# A minibinder against an RpiR-type helix-turn-helix domain

The target was an HTH rpiR-type domain-containing protein from Mesorhizobium.

Target sequence: MKDAISATRPAIASSSGTASAACVPPSDLTALKQRLIGNSRALSKVVTRIARFALENPAEIAMSNGRKIANLLAVSPSSVTRFATALGFQNYAELRRFFQREVIKARQARN

Starting minibinder, 81 residues: EEYYRKIEEMMKKMREYFKPNSESYREYRELFRLFESIMNGDDDDEKDLERFFDLFNRWDDSEDDGEVREFFRLFFYFILQ

In silico complex, binder last:
Amino acid sequence: MKDAISATRPAIASSSGTASAACVPPSDLTALKQRLIGNSRALSKVVTRIARFALENPAEIAMSNGRKIANLLAVSPSSVTRFATALGFQNYAELRRFFQREVIKARQARN
Amino acid sequence: EEYYRKIEEMMKKMREYFKPNSESYREYRELFRLFESIMNGDDDDEKDLERFFDLFNRWDDSEDDGEVREFFRLFFYFILQ
């Protein structure tokens, strides 16, 4: 009867309903990383390069507007915006606020 | 010690840079208050850092002055130690 179900991804199907909503930004850096990994095939090479930079340099994102990031990475301003919207943020400024909050949390955890 | 002197010198430069009774001068005063609060450990660092980023975001979106930007970065990296 359910021969296709036994070979499918039942654990993935049970968790995919809300986590894949494009208009909901990640709640923390771990969720952001998981979303990037899950979406890696859908991201352009340019957006992927921006994502790698952001994960390696979160404090730099927290202290830079979109124009500075675009210049630093030699990418278009639209690519920086696309990076932010691909993660569910309305724009780069909201992504910058997210990283600022994550930097604050990381400092508090280190006390 | 050398680091505190650097911050004091930059705050002195910023005071000369901003005109008295301007909105920029009020933002400078608030940055100075935040710095003192963090240095003394008096308040919730999380709230002070959130206010710091609010001031930085407003300034960074409006203009890019090299000395003011350097002050924000020095302050930022100091509190991350």

The site spanned target residues Ala59 to Lys68 and Arg96 to Gln108, both mostly helical. The binder faced it with helices 3 and 4 and their connecting loop. All structures and binding outcomes here were computed, and none was measured in an assay. Each step made substitutions in the parent, the best binder up to that point.

## Helix 4 and the approach to the loop

Step 1 introduced p.Glu63Thr+p.Arg69Tyr+p.Leu80Ile, which was expected to bind more tightly than the starting design. Binder Arg69 had sat near the like charge of target Lys68. Tyrosine instead packed against that lysine and hydrogen-bonded to the target Met63 backbone, plausibly relieving repulsion. Binder Ile80 traded packing on target Val103 for a backbone hydrogen bond with Arg107, while loop position 63 made no lasting contact. All three were carried forward.

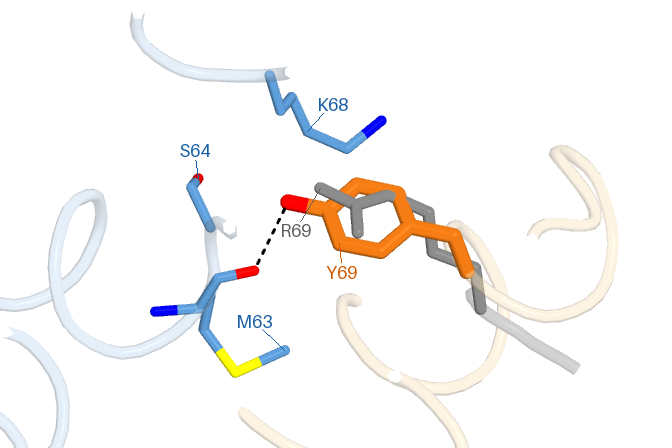
Binder p.Arg69Tyr beside target Met63, Ser64 and Lys68, with the old side chain gray, the new one orange and target residues blue. These views use one predicted model apiece and draw its polar contacts as dashes; the text counts only contacts that most of the models share.

With p.Phe56Val+p.Asp60Pro in step 2, predicted affinity rose. The smaller binder Val56 still reached target Met63, but Pro60 gave up a salt bridge to target Arg96, and binder Tyr69 and Tyr77 lost hydrogen bonds. These contacts did not explain the gain, though proline may have stiffened the loop. This variant became the parent.

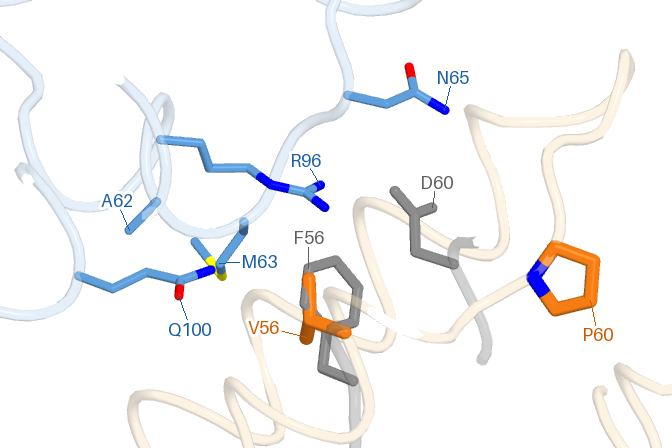
Binder p.Phe56Val+p.Asp60Pro with target Met63, Asn65 and Arg96.

## Helix 3 and its neighbors across the site

For p.Leu49Val+p.Phe52Ile+p.Phe76Ser in step 3, the predicted verdict was strongly unfavorable. Binder Phe76 had covered target Ala59, Met63 and Val103, whereas serine reached only Ala59. Val49 and Ile52 kept their partners, but binder Ile80 lost target Arg107. Shrinking three hydrophobic side chains probably left the interface underfilled, and the parent stayed.

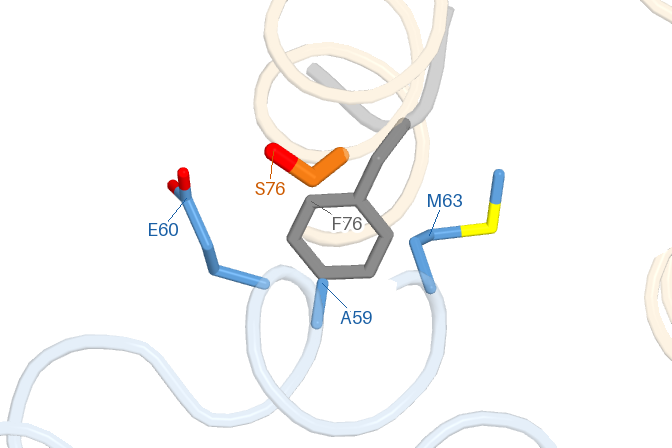
Binder p.Phe76Ser with target Ala59, Glu60 and Met63, the old binder laid onto the new pose.

When step 4 introduced p.Leu49Val+p.Ser62Asn, the modelled complex was much weaker. Binder Leu49 had rested on target Ile104 and Arg107, while Ser62 only grazed target Arg67. The variant could not be placed reliably, so its contacts were unknown. Valine at 49 had now featured in two discarded designs.

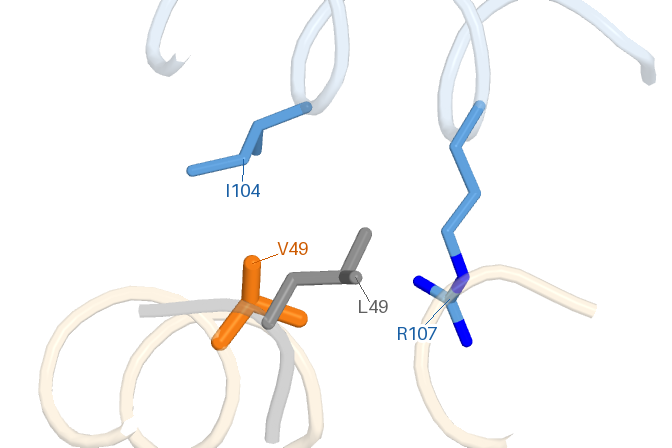
Binder p.Leu49Val with target Ile104 and Arg107.

After p.Asn57Ser+p.Phe72Met in step 5, the binder was predicted to grip far more loosely. Binder Asn57 had hydrogen-bonded to target Arg96 and Gln100; serine kept only Gln100, perhaps being too short to span both. Binder position 72 brushed target Met63 before and after. A new salt bridge from binder Asp64 to target Lys68 did not compensate, and the pair was dropped.

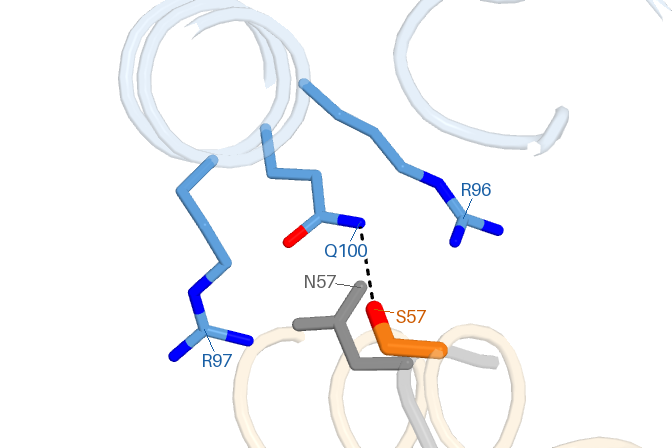
Binder p.Asn57Ser with target Arg96, Arg97 and Gln100.

In step 6, the computed affinity of p.Leu49Ile+p.Gly66Ser came out far behind the parent's. Binder Ile49 kept target Ile104 but lost Arg107, while position 66 stayed clear of the target. Isoleucine matches leucine in size but branches nearer the backbone, so shape may have mattered. Neither was retained.

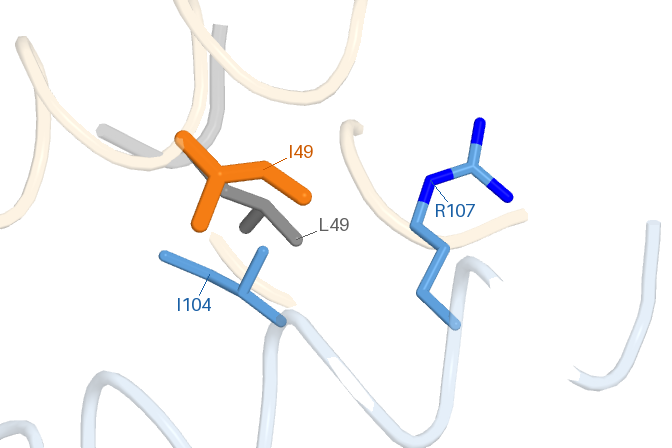
Binder p.Leu49Ile with target Ile104 and Arg107.

Step 7 gave p.Leu49Asn+p.Ser62Asp, expected to bind much more weakly. No dependable binding arrangement emerged, and the parent stood. A polar amide at binder position 49 would plausibly make a poor partner for target Ile104, although the new loop charge near target Arg67 could not be assessed separately.

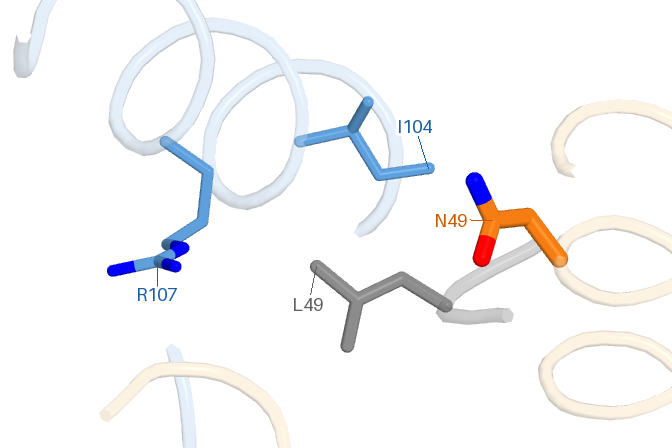
Binder p.Leu49Asn with target Ile104 and Arg107, the variant laid onto the earlier design's pose.

With p.Glu46Gln+p.Leu49Phe in step 8, predicted affinity fell sharply. Binder Glu46 had packed on target Ile104 and Gln108 and hydrogen-bonded to the latter; glutamine merely skimmed Gln108. Phe49 kept leucine's partners, but binder Phe53 lost target Val103 and Ile80 lost its packing on target Arg107. The ring may have displaced its neighbors. Both were discarded.

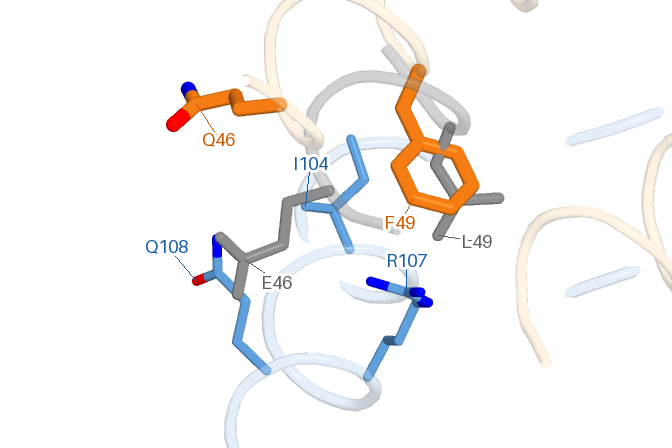
Binder p.Glu46Gln+p.Leu49Phe with target Ile104, Arg107 and Gln108.

For p.Glu50Leu+p.Val56Glu+p.Ile80Phe in step 9, the computed verdict was heavily unfavorable, with no trustworthy pose. Binder Glu50 had scarcely met target Ile104, whereas Val56 had packed on target Met63 and Ile80 on target Arg107. A carboxylate against methionine seemed a likely cost, as did extra bulk at 80. None was kept.

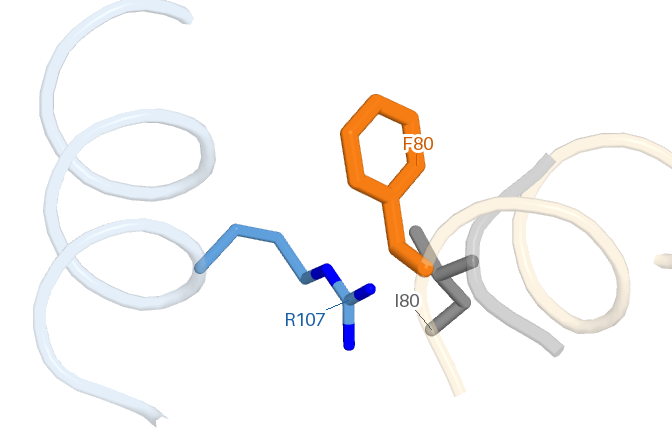
Binder p.Ile80Phe with target Arg107, the variant laid onto the earlier design's pose.

When step 10 introduced p.Glu50Asp+p.Asn57Gln+p.Arg73Lys, the predicted complex was far weaker and its geometry uncertain, so the parent remained. Binder Arg73 had paired with target Glu60 and packed on Met63. All three swaps preserved charge but altered reach, which may have mattered most where binder Asn57 had bridged target Arg96 and Gln100.

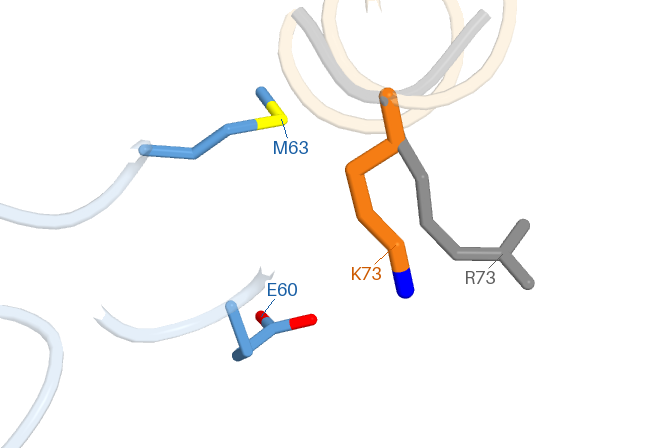
Binder p.Arg73Lys with target Glu60 and Met63.

## The start of helix 3 and the face of helix 4

Once p.Asp45Glu+p.Arg73Val was made in step 11, the binder was expected to grip more tightly. The longer binder Glu45 kept the salt bridge to target Arg107 and also packed against it. Val73 retained target Met63 while giving up the Glu60 salt bridge, which was therefore dispensable in this combination. The pair formed the new parent.

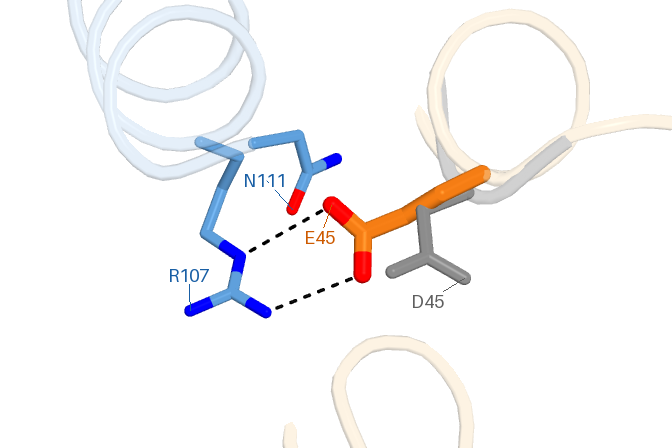
Binder p.Asp45Glu with target Arg107 and Asn111.

In step 12, the predicted affinity of p.Lys12Glu+p.Glu46Lys came out behind. Binder Lys46 still packed on target Gln108 but lost glutamate's hydrogen bond there and its contact with Ile104. Position 12, in binder helix 1, had no stable target contact, though an indirect effect remained possible. The pair was set aside.

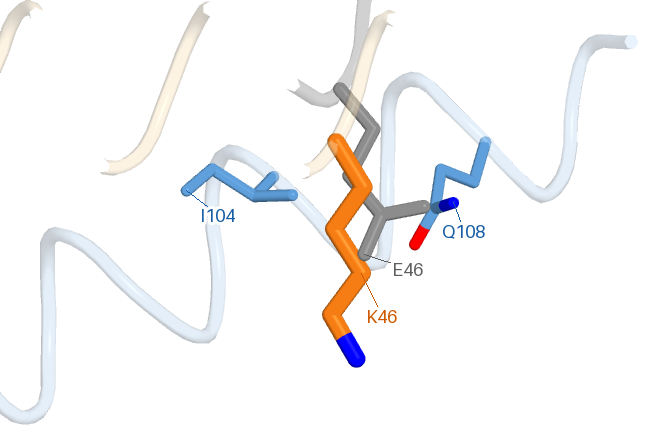
Binder p.Glu46Lys with target Ile104 and Gln108.

Step 13 produced p.Glu46Lys+p.Ile80Thr, expected to bind about as tightly as the parent, which stayed. Binder Lys46 again lacked the hydrogen bond but packed on both target Ile104 and Gln108. Thr80 preserved the packing and backbone hydrogen bond with target Arg107, perhaps because it branches like isoleucine.

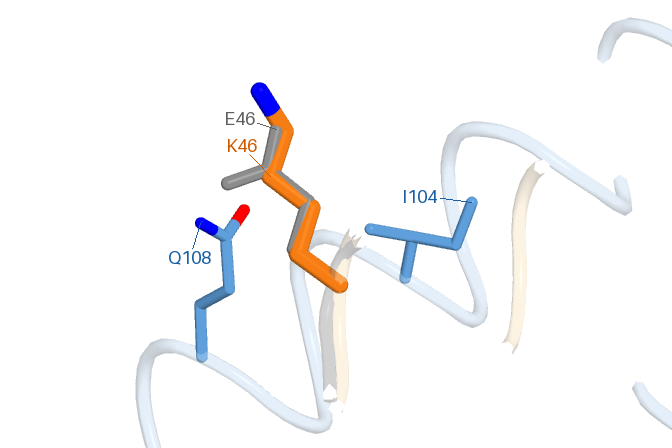
Binder p.Glu46Lys with target Ile104 and Gln108.

With p.Glu46Asp+p.Tyr69Arg+p.Ile80Phe in step 14, computed affinity dropped steeply. Binder Tyr69 had by now been hydrogen-bonding to target Glu60 and packing on Glu60 and Lys68. Arginine exchanged this for hydrogen bonds to target Ser64 and the Met63 backbone. Binder Asp46 lost target Ile104, and although Phe80 kept target Arg107, Glu45 stopped packing there. Lost packing was a plausible cause, and the variant was dropped.

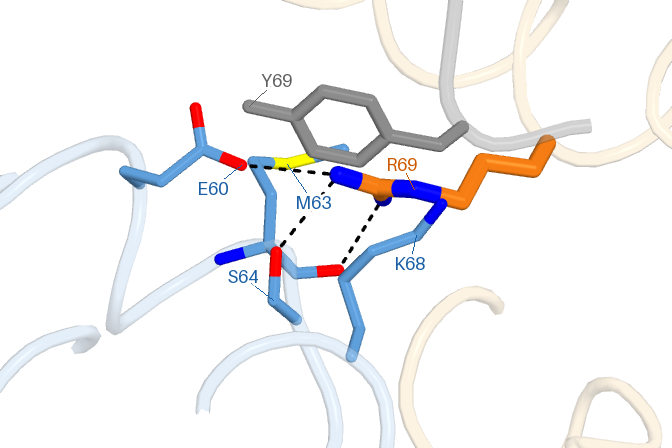
Binder p.Tyr69Arg with target Glu60, Met63, Ser64 and Lys68.

For p.Leu49Ala+p.Ile80Met in step 15, the predicted verdict was markedly unfavorable. Binder Met80 kept isoleucine's contacts, but Ala49 no longer reached target Arg107. Binder Phe53 also lost target Val103, and Val56 lost target Met63, suggesting that helix 3 had shifted. The parent was retained.

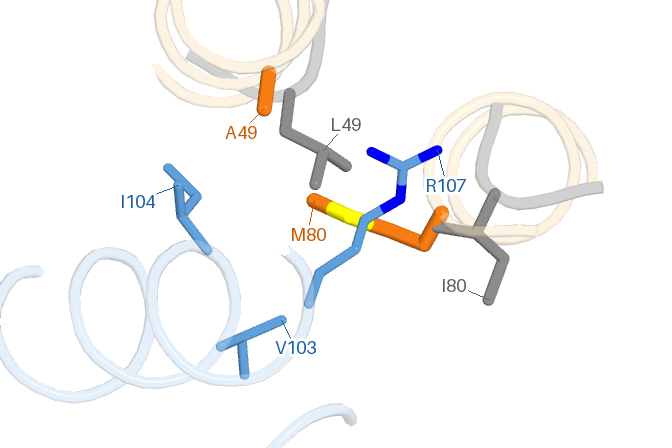
Binder p.Leu49Ala+p.Ile80Met with target Val103, Ile104 and Arg107.

## The loop and both interface helices

When step 16 introduced p.Asp61Glu+p.Tyr69Trp, the modelled complex was much weaker. Binder Glu61 replaced a backbone hydrogen bond to target Arg67 with a salt bridge. Trp69 packed on target Met63, leaving Glu60 and Lys68. Despite new polar contacts elsewhere, packing on target Val103 and Arg107 thinned, possibly because the larger ring altered the fit. Neither was kept.

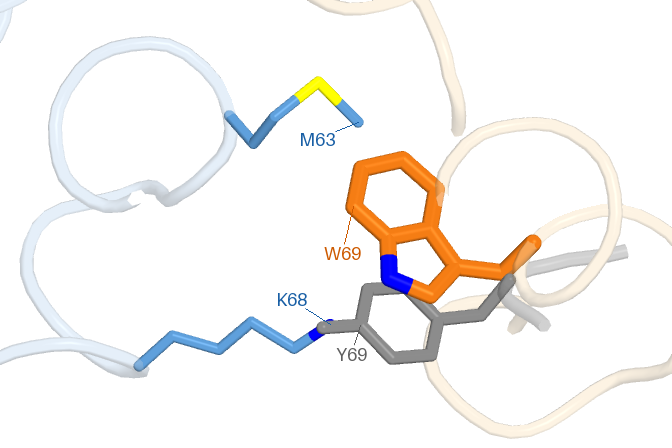
Binder p.Tyr69Trp with target Met63 and Lys68, the old binder laid onto the new pose.

After p.Glu45Lys+p.Glu46Ala+p.Phe53His in step 17, the predicted grip was far looser, with no credible placement. Binder Lys45 would put like charge beside target Arg107, and Ala46 could not make glutamate's hydrogen bond. His53 made a polar substitute for a ring that had spanned target Ala62, Gln100, Val103 and Ile104. Any could have contributed, and all were discarded.

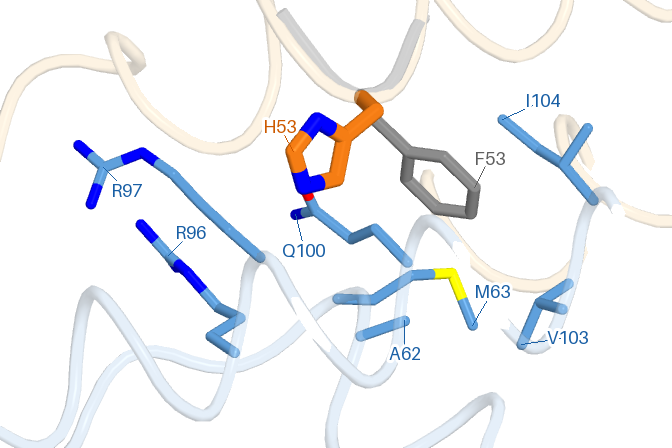
Binder p.Phe53His with target Ala62, Gln100, Val103 and Ile104, the variant laid onto the earlier design's pose.

In step 18, the computed affinity of p.Glu46Lys+p.Gly66Asp+p.Phe71Leu came out ahead, and all three were retained. Binder Asp66 formed a salt bridge with target Lys68 where glycine had made no lasting contact. Lys46 kept only its packing on target Gln108, and position 71 remained off the interface. Since Lys46 had accompanied worse, even and better predictions, the new salt bridge was the likelier explanation, though it was never isolated.

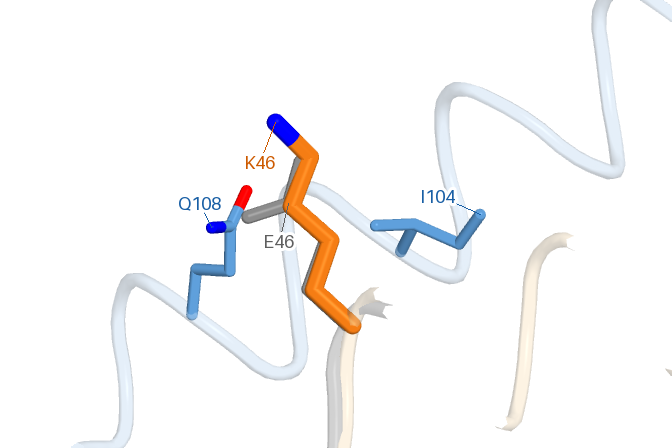
Binder p.Glu46Lys with target Ile104 and Gln108.

## What the target wanted

The step 18 design, combining the substitutions from steps 1, 2, 11 and 18, was the best overall. It was predicted to bind far better than the start, with a confidently modelled interface.

Final sequence: EEYYRKIEEMMKKMREYFKPNSESYREYRELFRLFESIMNGDDDEKKDLERFFDLVNRWPDSTDDDEVYELFVLFFYFIIQ

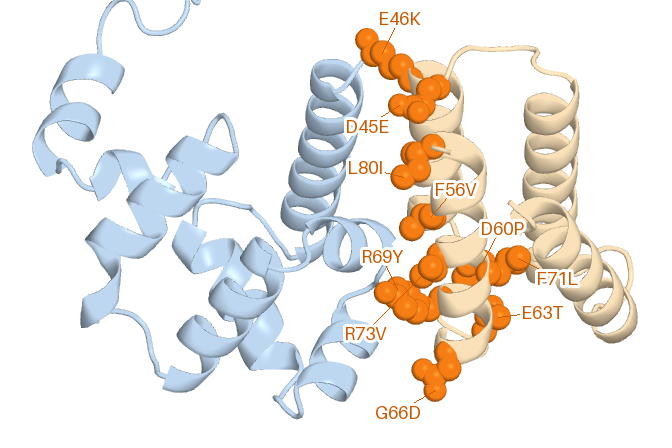
The final complex, with the target pale blue, the binder pale orange and side chains differing from the start as orange spheres.

Substitutions always came in groups, so single-position preferences remained inferences. The predictions favored a hydrophobic center: binder Phe52, Val56, Phe72, Val73 and Phe76 around target Met63, with Phe53 and Leu49 covering target Val103 and Ile104 between them. Every design that replaced Leu49 was predicted to bind far more weakly, whether the substitute was smaller, larger, isomeric or polar.

Around that center, the predictions favored acidic side chains at binder positions 45, 65 and 66, facing target Arg107, Arg67 and Lys68 respectively. They also favored binder Asn57 bridging target Arg96 and Gln100, Tyr69 between target Glu60 and Lys68, and a compact branched residue at binder position 80 against target Arg107. Binder position 46 accepted either glutamate or lysine.

The predictions argued against polar replacements in the hydrophobic center, positive charge at binder positions 45 or 69, tryptophan at 69, phenylalanine or methionine at 80, and changing the reach of Asn57.